A phenylalanine set in a helix, with lysines and an isoleucine close by, marked one side of the binding site on a DUF4488 domain-containing protein from Alteromonas. The rest mixed strands with loops bearing both charged and hydrophobic side chains.

The target: MKRAFLTVITVSLILSSNYTIAKTLKSTEYEFIGHWSFSKAETIESFENSEMNEEEVHKFSKILKNQEIVISDGLYSVYPSRGNPIRTHFSLITPPDDEGCFVLQFEDTRIPLDIQQNTFCIREGKLLLPALKGAEEVYNRKL

The starting binder, a 63-residue minibinder: MSKKIEEKVREFVQRNPQFRGAIQAIVENGLIEDLKIFEEILRNSDPESAKIVREIREELEKQ

Folding the sequences together gives this model.
Amino acid sequence: MKRAFLTVITVSLILSSNYTIAKTLKSTEYEFIGHWSFSKAETIESFENSEMNEEEVHKFSKILKNQEIVISDGLYSVYPSRGNPIRTHFSLITPPDDEGCFVLQFEDTRIPLDIQQNTFCIREGKLLLPALKGAEEVYNRKL
Amino acid sequence: MSKKIEEKVREFVQRNPQFRGAIQAIVENGLIEDLKIFEEILRNSDPESAKIVREIREELEKQ
């Protein structure tokens, strides 16, 4: 074990030293693996640079209220605000580039594969999903 | 999910691949009110997608 405590590392530490600790991550796991929760405030801020008006942005954020996304090895799980989770298998076809963007191939057999490739990004520790006209849904890692 | 709803979901995802997960979660959970909101949001910016969402909602309401 590494030294004193903390835990480590808790808490703070991709590069170091701090700790930690997304502690379940291994050195080979991608940063997008994890549990992500919708951020209404940051998503609304993203939409202020879009062509959507304030009322539309508010309505959009209500659909996603309390939505969570869990990305695990090969499984993408959406936990909507109401109802049962929806789980879809995926493969990684483009690993994260210099801007933190990566491409997942979803594998829902009801939909042609060529229309189920999605580009997502990780920037500043946030998961970013494209929405309308350059706006993004913003998710924070849930601890 | 009925075959007709699956076809409309496929059409929607063809036009809006970024919303694949969202539309599937809404439809599979029967969230009619969320479909109404989605239709409203799209009506001005993408009327064809709004029409597809409306058709999905109407078909779900028959069930």

All structures and binding outcomes here came from computation, and none was measured. Each design was made from the current lead, initially the starting binder, and compared with it. Edited residues always belonged to the binder, and the partners named for them to the target.

The first design had tyrosine in place of Arg10 and aspartate in place of Glu40. Arg10 had hydrogen-bonded to the backbone of the target's Arg110 and rested on Pro112, while Glu40 had paired with Lys59. Once these edits were introduced, the predicted interaction weakened. Asp40 kept the salt bridge, and Tyr10 lay against Pro112 and Ile115 without the hydrogen bond, a plausible source of the loss.

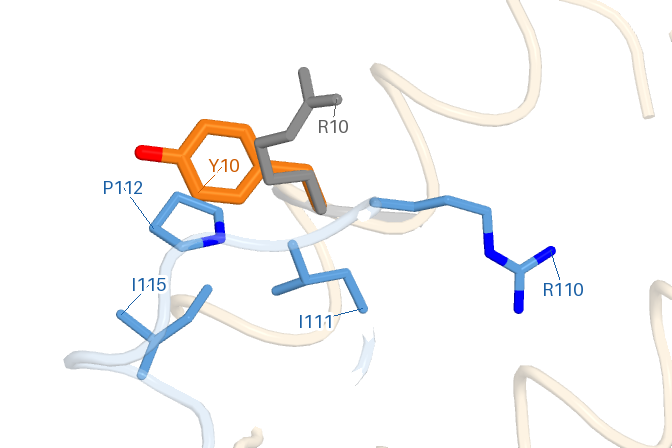
Tyrosine in place of Arg10 near Arg110, Pro112 and Ile115, with the old side chain gray, the new one orange and target residues blue. Dashes in these pictures mark polar contacts in a single prediction; a bond that most other predictions lack is treated as absent in the text.

Next came arginine in place of Glu6, tyrosine in place of Gln24 and tyrosine in place of Leu31. The originals had, respectively, grazed Arg110, hydrogen-bonded to Asp108 and leaned on Arg82. Following these edits, the target was expected to be bound far worse than by the current lead. Tyr24 reached Arg110 and Ile111, but Tyr31 found no steady partner, and the binder's Asp34 left Arg82 for Lys65. Loosening around the Arg82 loop may have contributed.

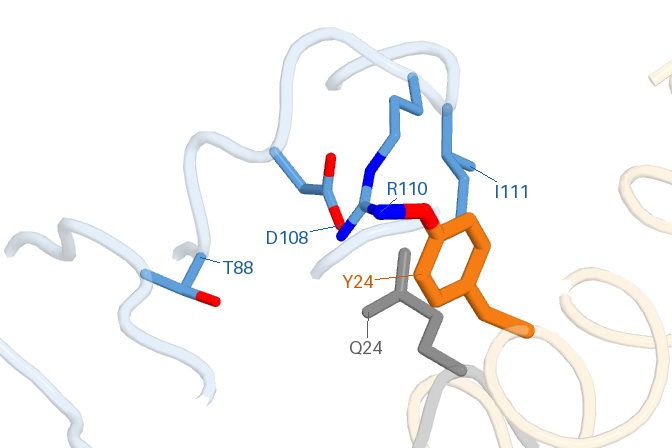
Tyrosine in place of Gln24, with the target's Thr88, Asp108, Arg110 and Ile111.

In the second helix, one design put aspartate in place of Glu28, which had touched Ile86 and paired with Arg110, and glutamate in place of Asn29, which had nestled against Gly83 and hydrogen-bonded to the Asn84 backbone. Predicted affinity went down. Glu29 gained a salt bridge to Arg82, but the shorter Asp28 lost its partners and the binder shifted. The new charge pair apparently could not repay those losses.

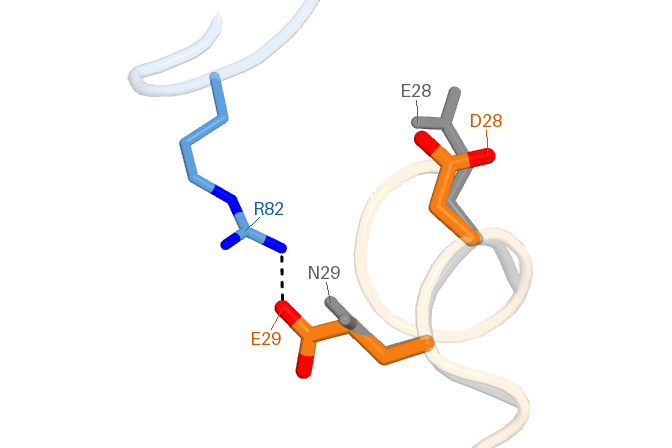
Glutamate in place of Asn29 and aspartate in place of Glu28 near the target's Arg82, with the old binder laid onto the new pose.

The binder's Arg20 had hydrogen-bonded to Thr88 and lain against Phe106 and Gln116. Phenylalanine in place of Arg20 came with isoleucine in place of Glu28, the partner of Arg110. The model rated the combination strongly unfavorable. No reliable binding arrangement emerged, perhaps because both edits removed charged groups that had polar partners.

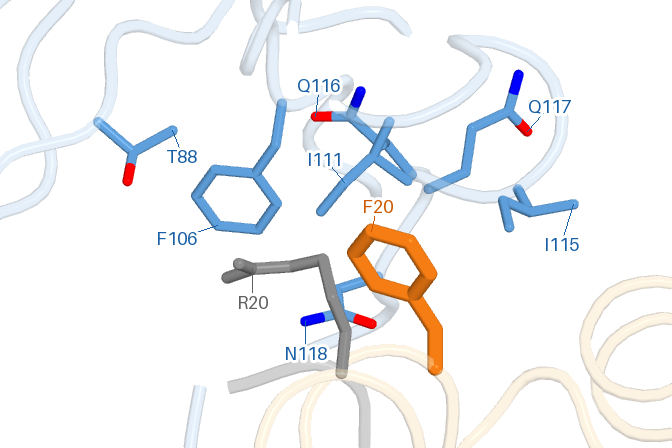
Phenylalanine in place of Arg20, with the target's Thr88, Phe106 and Gln116.

Isoleucine in place of Arg20, the contact for Thr88, was then combined with aspartate in place of Asn44, which had brushed Glu56. With these introduced, the modelled interaction weakened greatly. Ile20 touched Ile111 and Gln116 but neither Thr88 nor Phe106, and Asp44 had no regular partner. A short, branched hydrocarbon seemed to lack arginine's reach and hydrogen bonding.

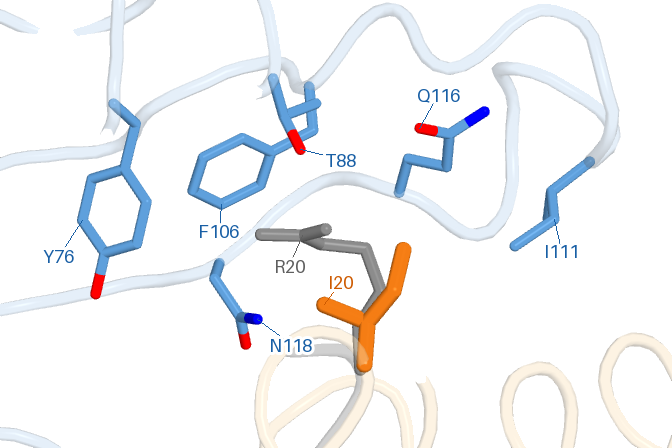
Isoleucine in place of Arg20, with the target's Thr88, Phe106, Ile111 and Gln116.

Another design had arginine in place of Phe19, whose ring had sat among Phe60, Ala131 and Leu132, and proline in place of Arg20, Phe106's neighbor. The target was predicted to be bound much less well than by the current lead. Arg19 only skimmed Asn118 and Pro130, and Pro20 made no lasting contact. The loop had lost both its hydrophobic and its polar attachment, which probably explained the drop.

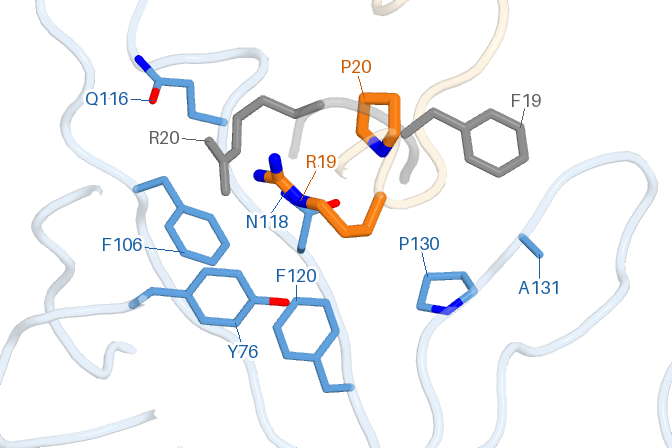
Arginine in place of Phe19 and proline in place of Arg20, with the target's Phe106, Asn118, Pro130 and Ala131.

Arginine in place of Phe19 returned, alongside tyrosine in place of Gln18 and glutamate in place of Ala25. Gln18 had rested on Pro130 and hydrogen-bonded to the Ala131 backbone, and Ala25 had grazed Val78 and Ile86. Predicted affinity fell steeply. Tyr18 spread across Leu129 through Ala131 and Glu137, and Glu25 reached Lys65, Ser81 and Arg82, but the binder moved and its first helix lost Ile115. Charged Arg19 hardly met Phe60 or Leu132, suggesting a poor match for that nonpolar patch.

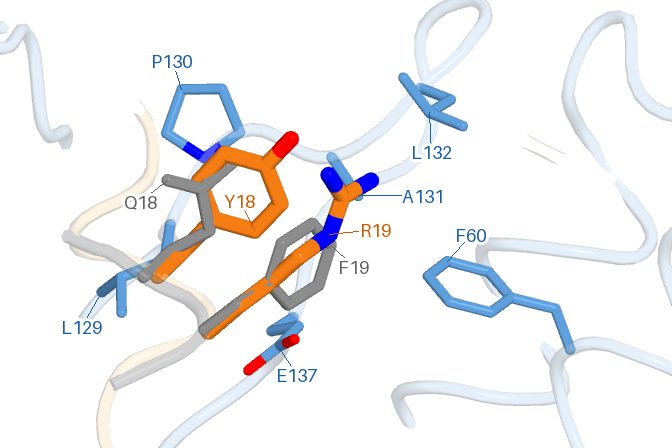
Tyrosine in place of Gln18 and arginine in place of Phe19 near the target's Phe60, Pro130 and Leu132, with the old binder laid onto the new pose.

Tryptophan in place of Leu31, which had leaned on Arg82, was tried with methionine in place of Phe38, which had pressed on Ile63. The computed effect was unfavorable. Trp31 touched Lys65, Pro80 and Arg82, yet the binder shifted, its Asp34 lost the Arg82 salt bridge, and Met38 scarcely reached Ile63. The large ring may have gained contact at its neighbors' expense.

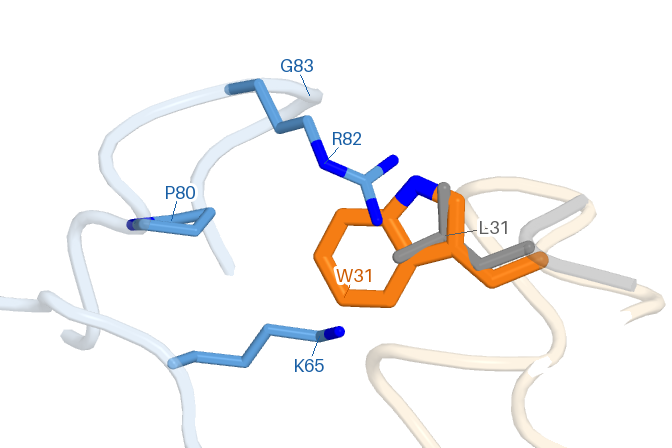
Tryptophan in place of Leu31, with the target's Lys65, Pro80 and Arg82.

The next design carried glycine in place of Arg20, proline in place of Asp34 and valine in place of Ile37. The originals had engaged Thr88, Arg82, and Lys59 with Ile63, respectively. Once these edits were made, the predicted interaction weakened sharply. The binder had no dependable placement; stripping side-chain contacts while introducing proline into a helix offered several possible causes.

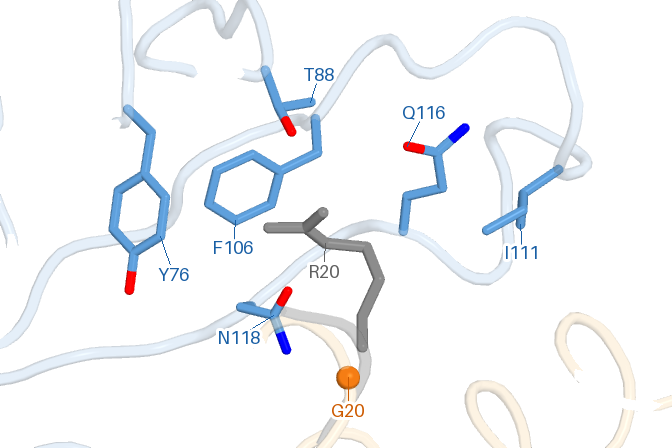
Glycine in place of Arg20 near the target's Thr88, Phe106 and Gln116, with the variant laid onto the earlier pose.

Valine in place of Ile26, which had lightly touched Ile63, accompanied leucine in place of Asn29, the partner of Gly83 and Asn84. Following this pair, the target was expected to be held far more weakly than by the current lead. No trustworthy complex resulted. Leucine's side chain could not hydrogen-bond to the Asn84 backbone, a possible cause that was not isolated.

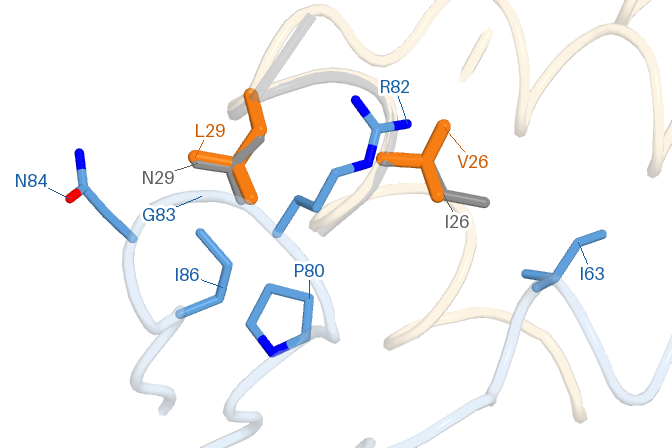
Leucine in place of Asn29 and valine in place of Ile26 near the target's Ile63, Gly83 and Asn84, with the variant laid onto the earlier pose.

Arginine in place of Leu31, histidine in place of Ile41 and phenylalanine in place of Leu42 came together. Leu31 had met Arg82, Ile41 had lain on Lys59 and Phe60, and Leu42 had brushed Leu132. Predicted affinity dropped greatly, and the binder's position was uncertain. A positive charge beside Arg82 or a polar ring against Phe60 could have been responsible.

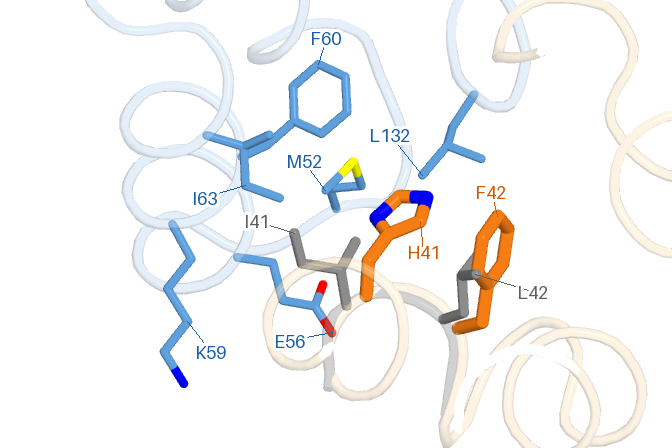
Histidine in place of Ile41 and phenylalanine in place of Leu42 near the target's Lys59, Phe60 and Leu132, with the variant laid onto the earlier pose.

One design combined leucine in place of Phe19, isoleucine in place of Arg20 and aspartate in place of Glu28, at positions that had faced Phe60, Thr88 and Arg110, respectively. It was computed to be highly unfavorable. In a shifted arrangement Asp28 kept its salt bridge, but Leu19 strayed to Thr7 and Ile20 again touched Ile111 and Gln116. Hydrophobic character alone apparently did not hold this loop in position.

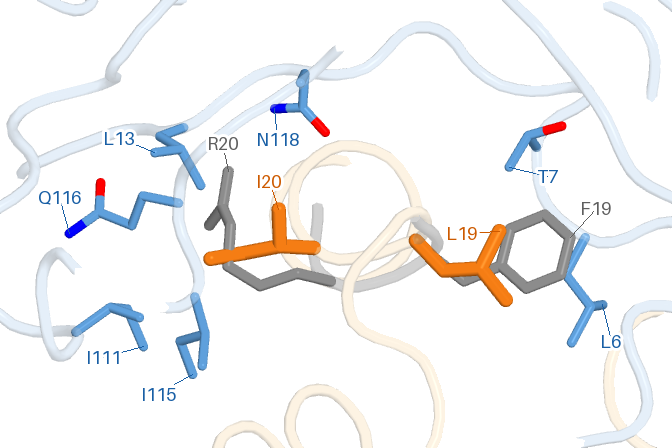
Isoleucine in place of Arg20 and leucine in place of Phe19, with the target's Thr7, Ile111 and Gln116.

Arginine in place of Gln24, isoleucine in place of Glu28 and aspartate in place of Phe38 altered the partners of Asp108, Arg110 and Ile63. With all three introduced, the modelled interaction became much weaker. No credible arrangement appeared. Losing a salt bridge and setting a charge beside nonpolar Ile63 were both plausible penalties.

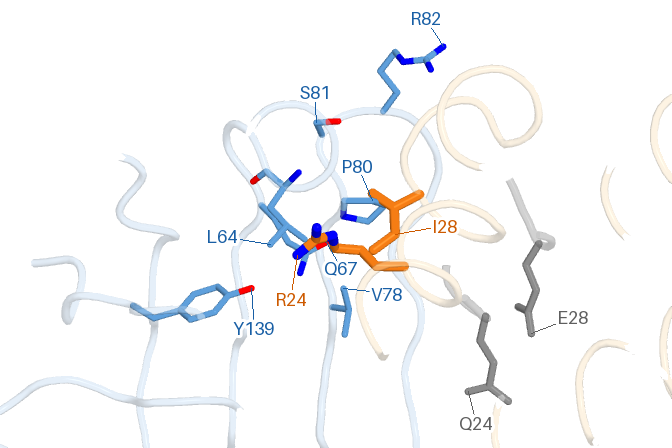
Arginine in place of Gln24 and isoleucine in place of Glu28 near the target's Val78, Pro80 and Arg82, with the variant laid onto the earlier pose.

Alanine in place of Gln24, the hydrogen-bond partner of Asp108, was paired with leucine in place of Ile41, which had covered Lys59 and Phe60. The target was predicted to be bound about as well as by the current lead, which was retained. Ala24 made no steady contact, while Leu41 touched Glu56, Phe60 and Leu132. The hydrogen bond seemed dispensable, unless leucine's packing had offset its loss.

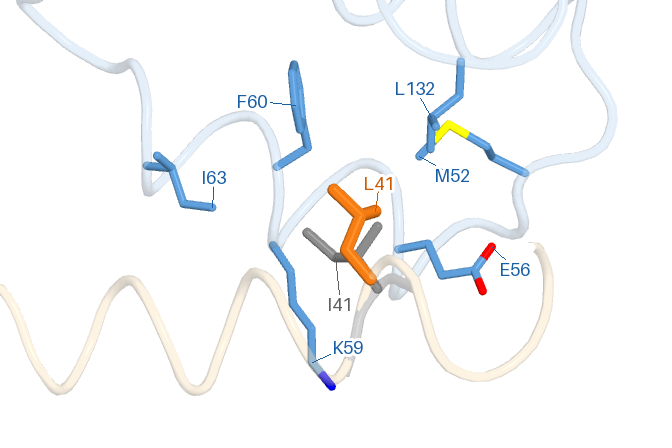
Leucine in place of Ile41, with the target's Glu56, Lys59, Phe60 and Leu132.

Next were tyrosine in place of Gln18, methionine in place of Ile26 and tryptophan in place of Leu42. Gln18 had engaged Pro130 and Ala131; the others had skimmed Ile63 and Leu132. Predicted affinity declined. Tyr18 added Phe5, but Met26 and Trp42 stayed marginal, and the binder shifted, breaking its Pro17 backbone hydrogen bond to Asn118. The added bulk may have unseated the loop.

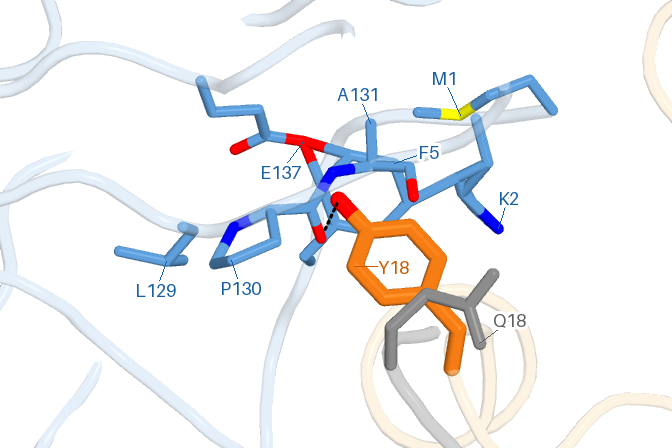
Tyrosine in place of Gln18, with the target's Phe5, Pro130 and Ala131.

Leucine in place of Arg10, which had bonded to the Arg110 backbone, came with glycine in place of Phe19, the ring between Phe60 and Leu132. The prediction was unfavorable. Leu10 kept only Pro112, and Gly19 had no stable contact. The binder's Phe38 now touched Phe60, perhaps partly making up for the missing ring.

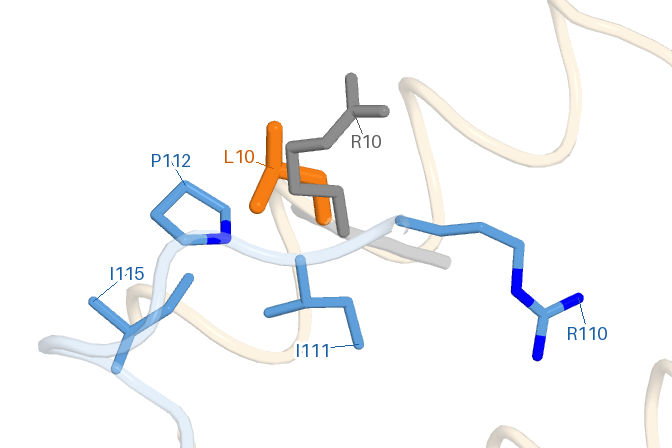
Leucine in place of Arg10, with the target's Arg110, Pro112 and Ile115.

Another pair was leucine in place of Val13, which had rested on Ile111 and Ile115, and glycine in place of Ala22, which had no regular partner. Once they were introduced, the predicted interaction strengthened, and this design became the current lead. Leu13 touched the isoleucines only lightly, Gly22 made no steady contact, and the binder's Arg20 settled against Thr88 while its Gln18 lost the bond to Ala131. These contacts did not readily explain the gain.

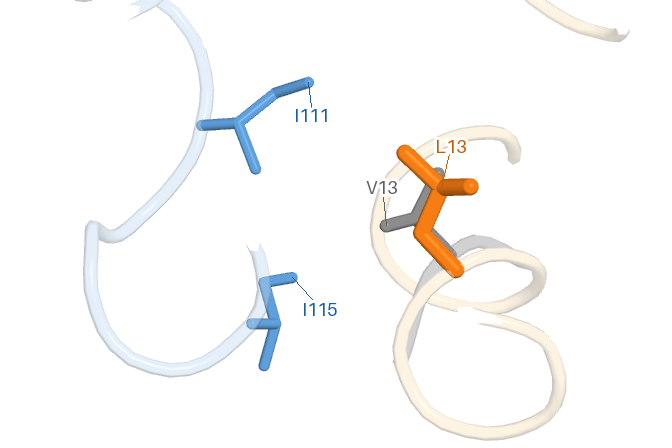
Leucine in place of Val13, with the target's Ile111 and Ile115.

On that background came glutamate in place of Gln18, threonine in place of Leu31 and leucine in place of Phe38. In the current lead, the originals had rested on Pro130, leaned on Arg82 and grazed Ile63. Following these edits, the target was expected to be bound far better, and all three were carried forward. Thr31 kept Arg82, Glu18 brushed Asn118 and Pro130, and Leu38 brushed Phe60 and Ile63. The binder's Gln14 gained Pro112 and its Pro17 gained Ile115. Smaller side chains at 31 and 38 may have eased seating, although no single edit could be credited.

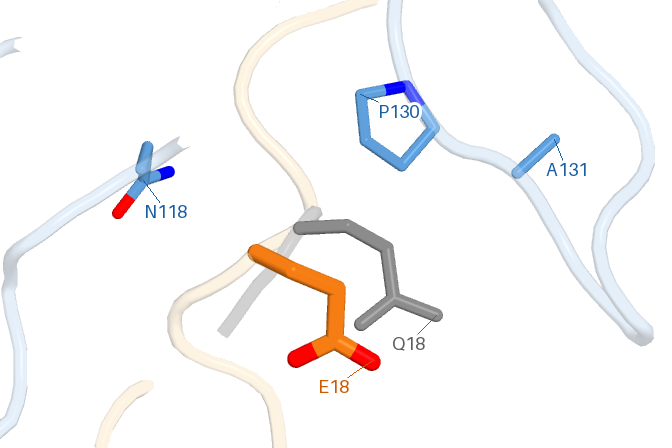
Glutamate in place of Gln18, with the target's Asn118, Pro130 and Ala131.

Tryptophan in place of Glu18, which had skimmed Asn118 and Pro130, was tried with asparagine in place of Ile41, the partner of Lys59 and Phe60. Predicted affinity went far down. Trp18 hardly met Asn118, Asn41 lost contact, and the displaced binder's Asn29 and Thr31 released Arg82. A small polar group probably suited Phe60 poorly, though the bulky ring could also have interfered.

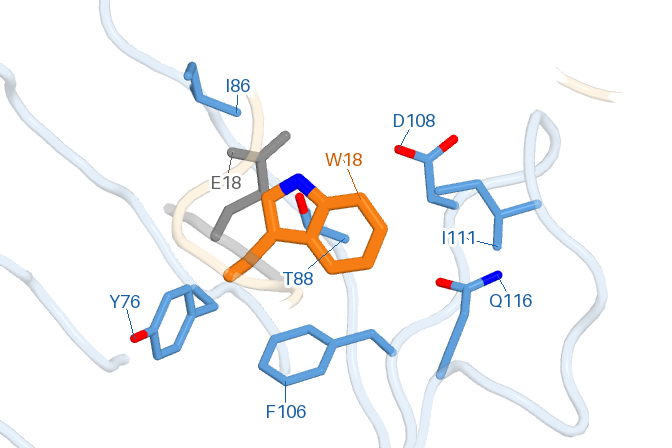
Tryptophan in place of Glu18 near the target's Tyr76, Thr88 and Phe106, with the old binder laid onto the new pose.

The best design overall carried Leu13, Glu18, Gly22, Thr31 and Leu38. It was predicted to bind far better than the starting binder, with a confidently modelled interface.

Its sequence: MSKKIEEKVREFLQRNPEFRGGIQAIVENGTIEDLKILEEILRNSDPESAKIVREIREELEKQ

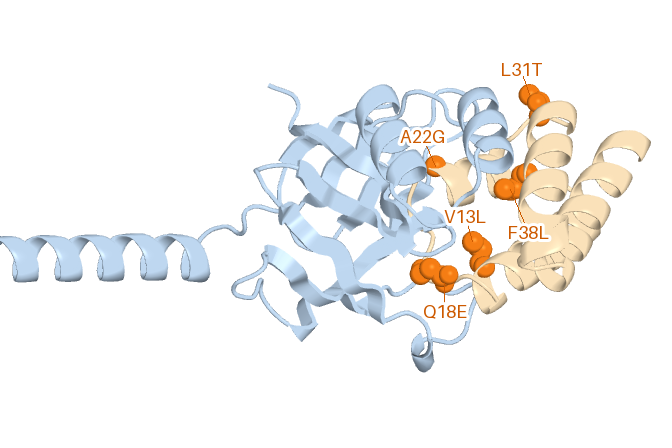
The final complex, with the target pale blue, the binder pale orange and side chains differing from the start as orange spheres.

The predictions favored arginine at binder position 20, where it finally lay against the target's Tyr76, Phe106 and Phe120, paired with Asp108 and hydrogen-bonded to Gln116. Every design replacing it fared far worse, although each carried other edits. They also favored nonpolar cover for the target's Phe60, Ile63, Ala131 and Leu132, supplied by the binder's Phe19, Ile23, Ile26, Ile37, Ile41 and Leu42, with leucine tolerated at 41. The binder's Leu13, Gln14 and Pro17 covered the target's Ile111 and Ile115, and its backbone at Gly22 and Ile23 hydrogen-bonded to the target's Glu137.

Around these, the favored binder kept Arg10 against the target's Arg110, Asn29 bonded to the target's Asn84 backbone, and acidic Glu28, Asp34 and Glu40 facing the target's Arg110, Lys65 and Lys59. Compact threonine at 31 and leucine at 38 belonged to the best combination. With the caution that edits always came in groups, the predictions argued against aromatic bulk at 18 and 31, charge at 19 and 38, polar side chains at 41, and any extra contact that cost the binder its seating.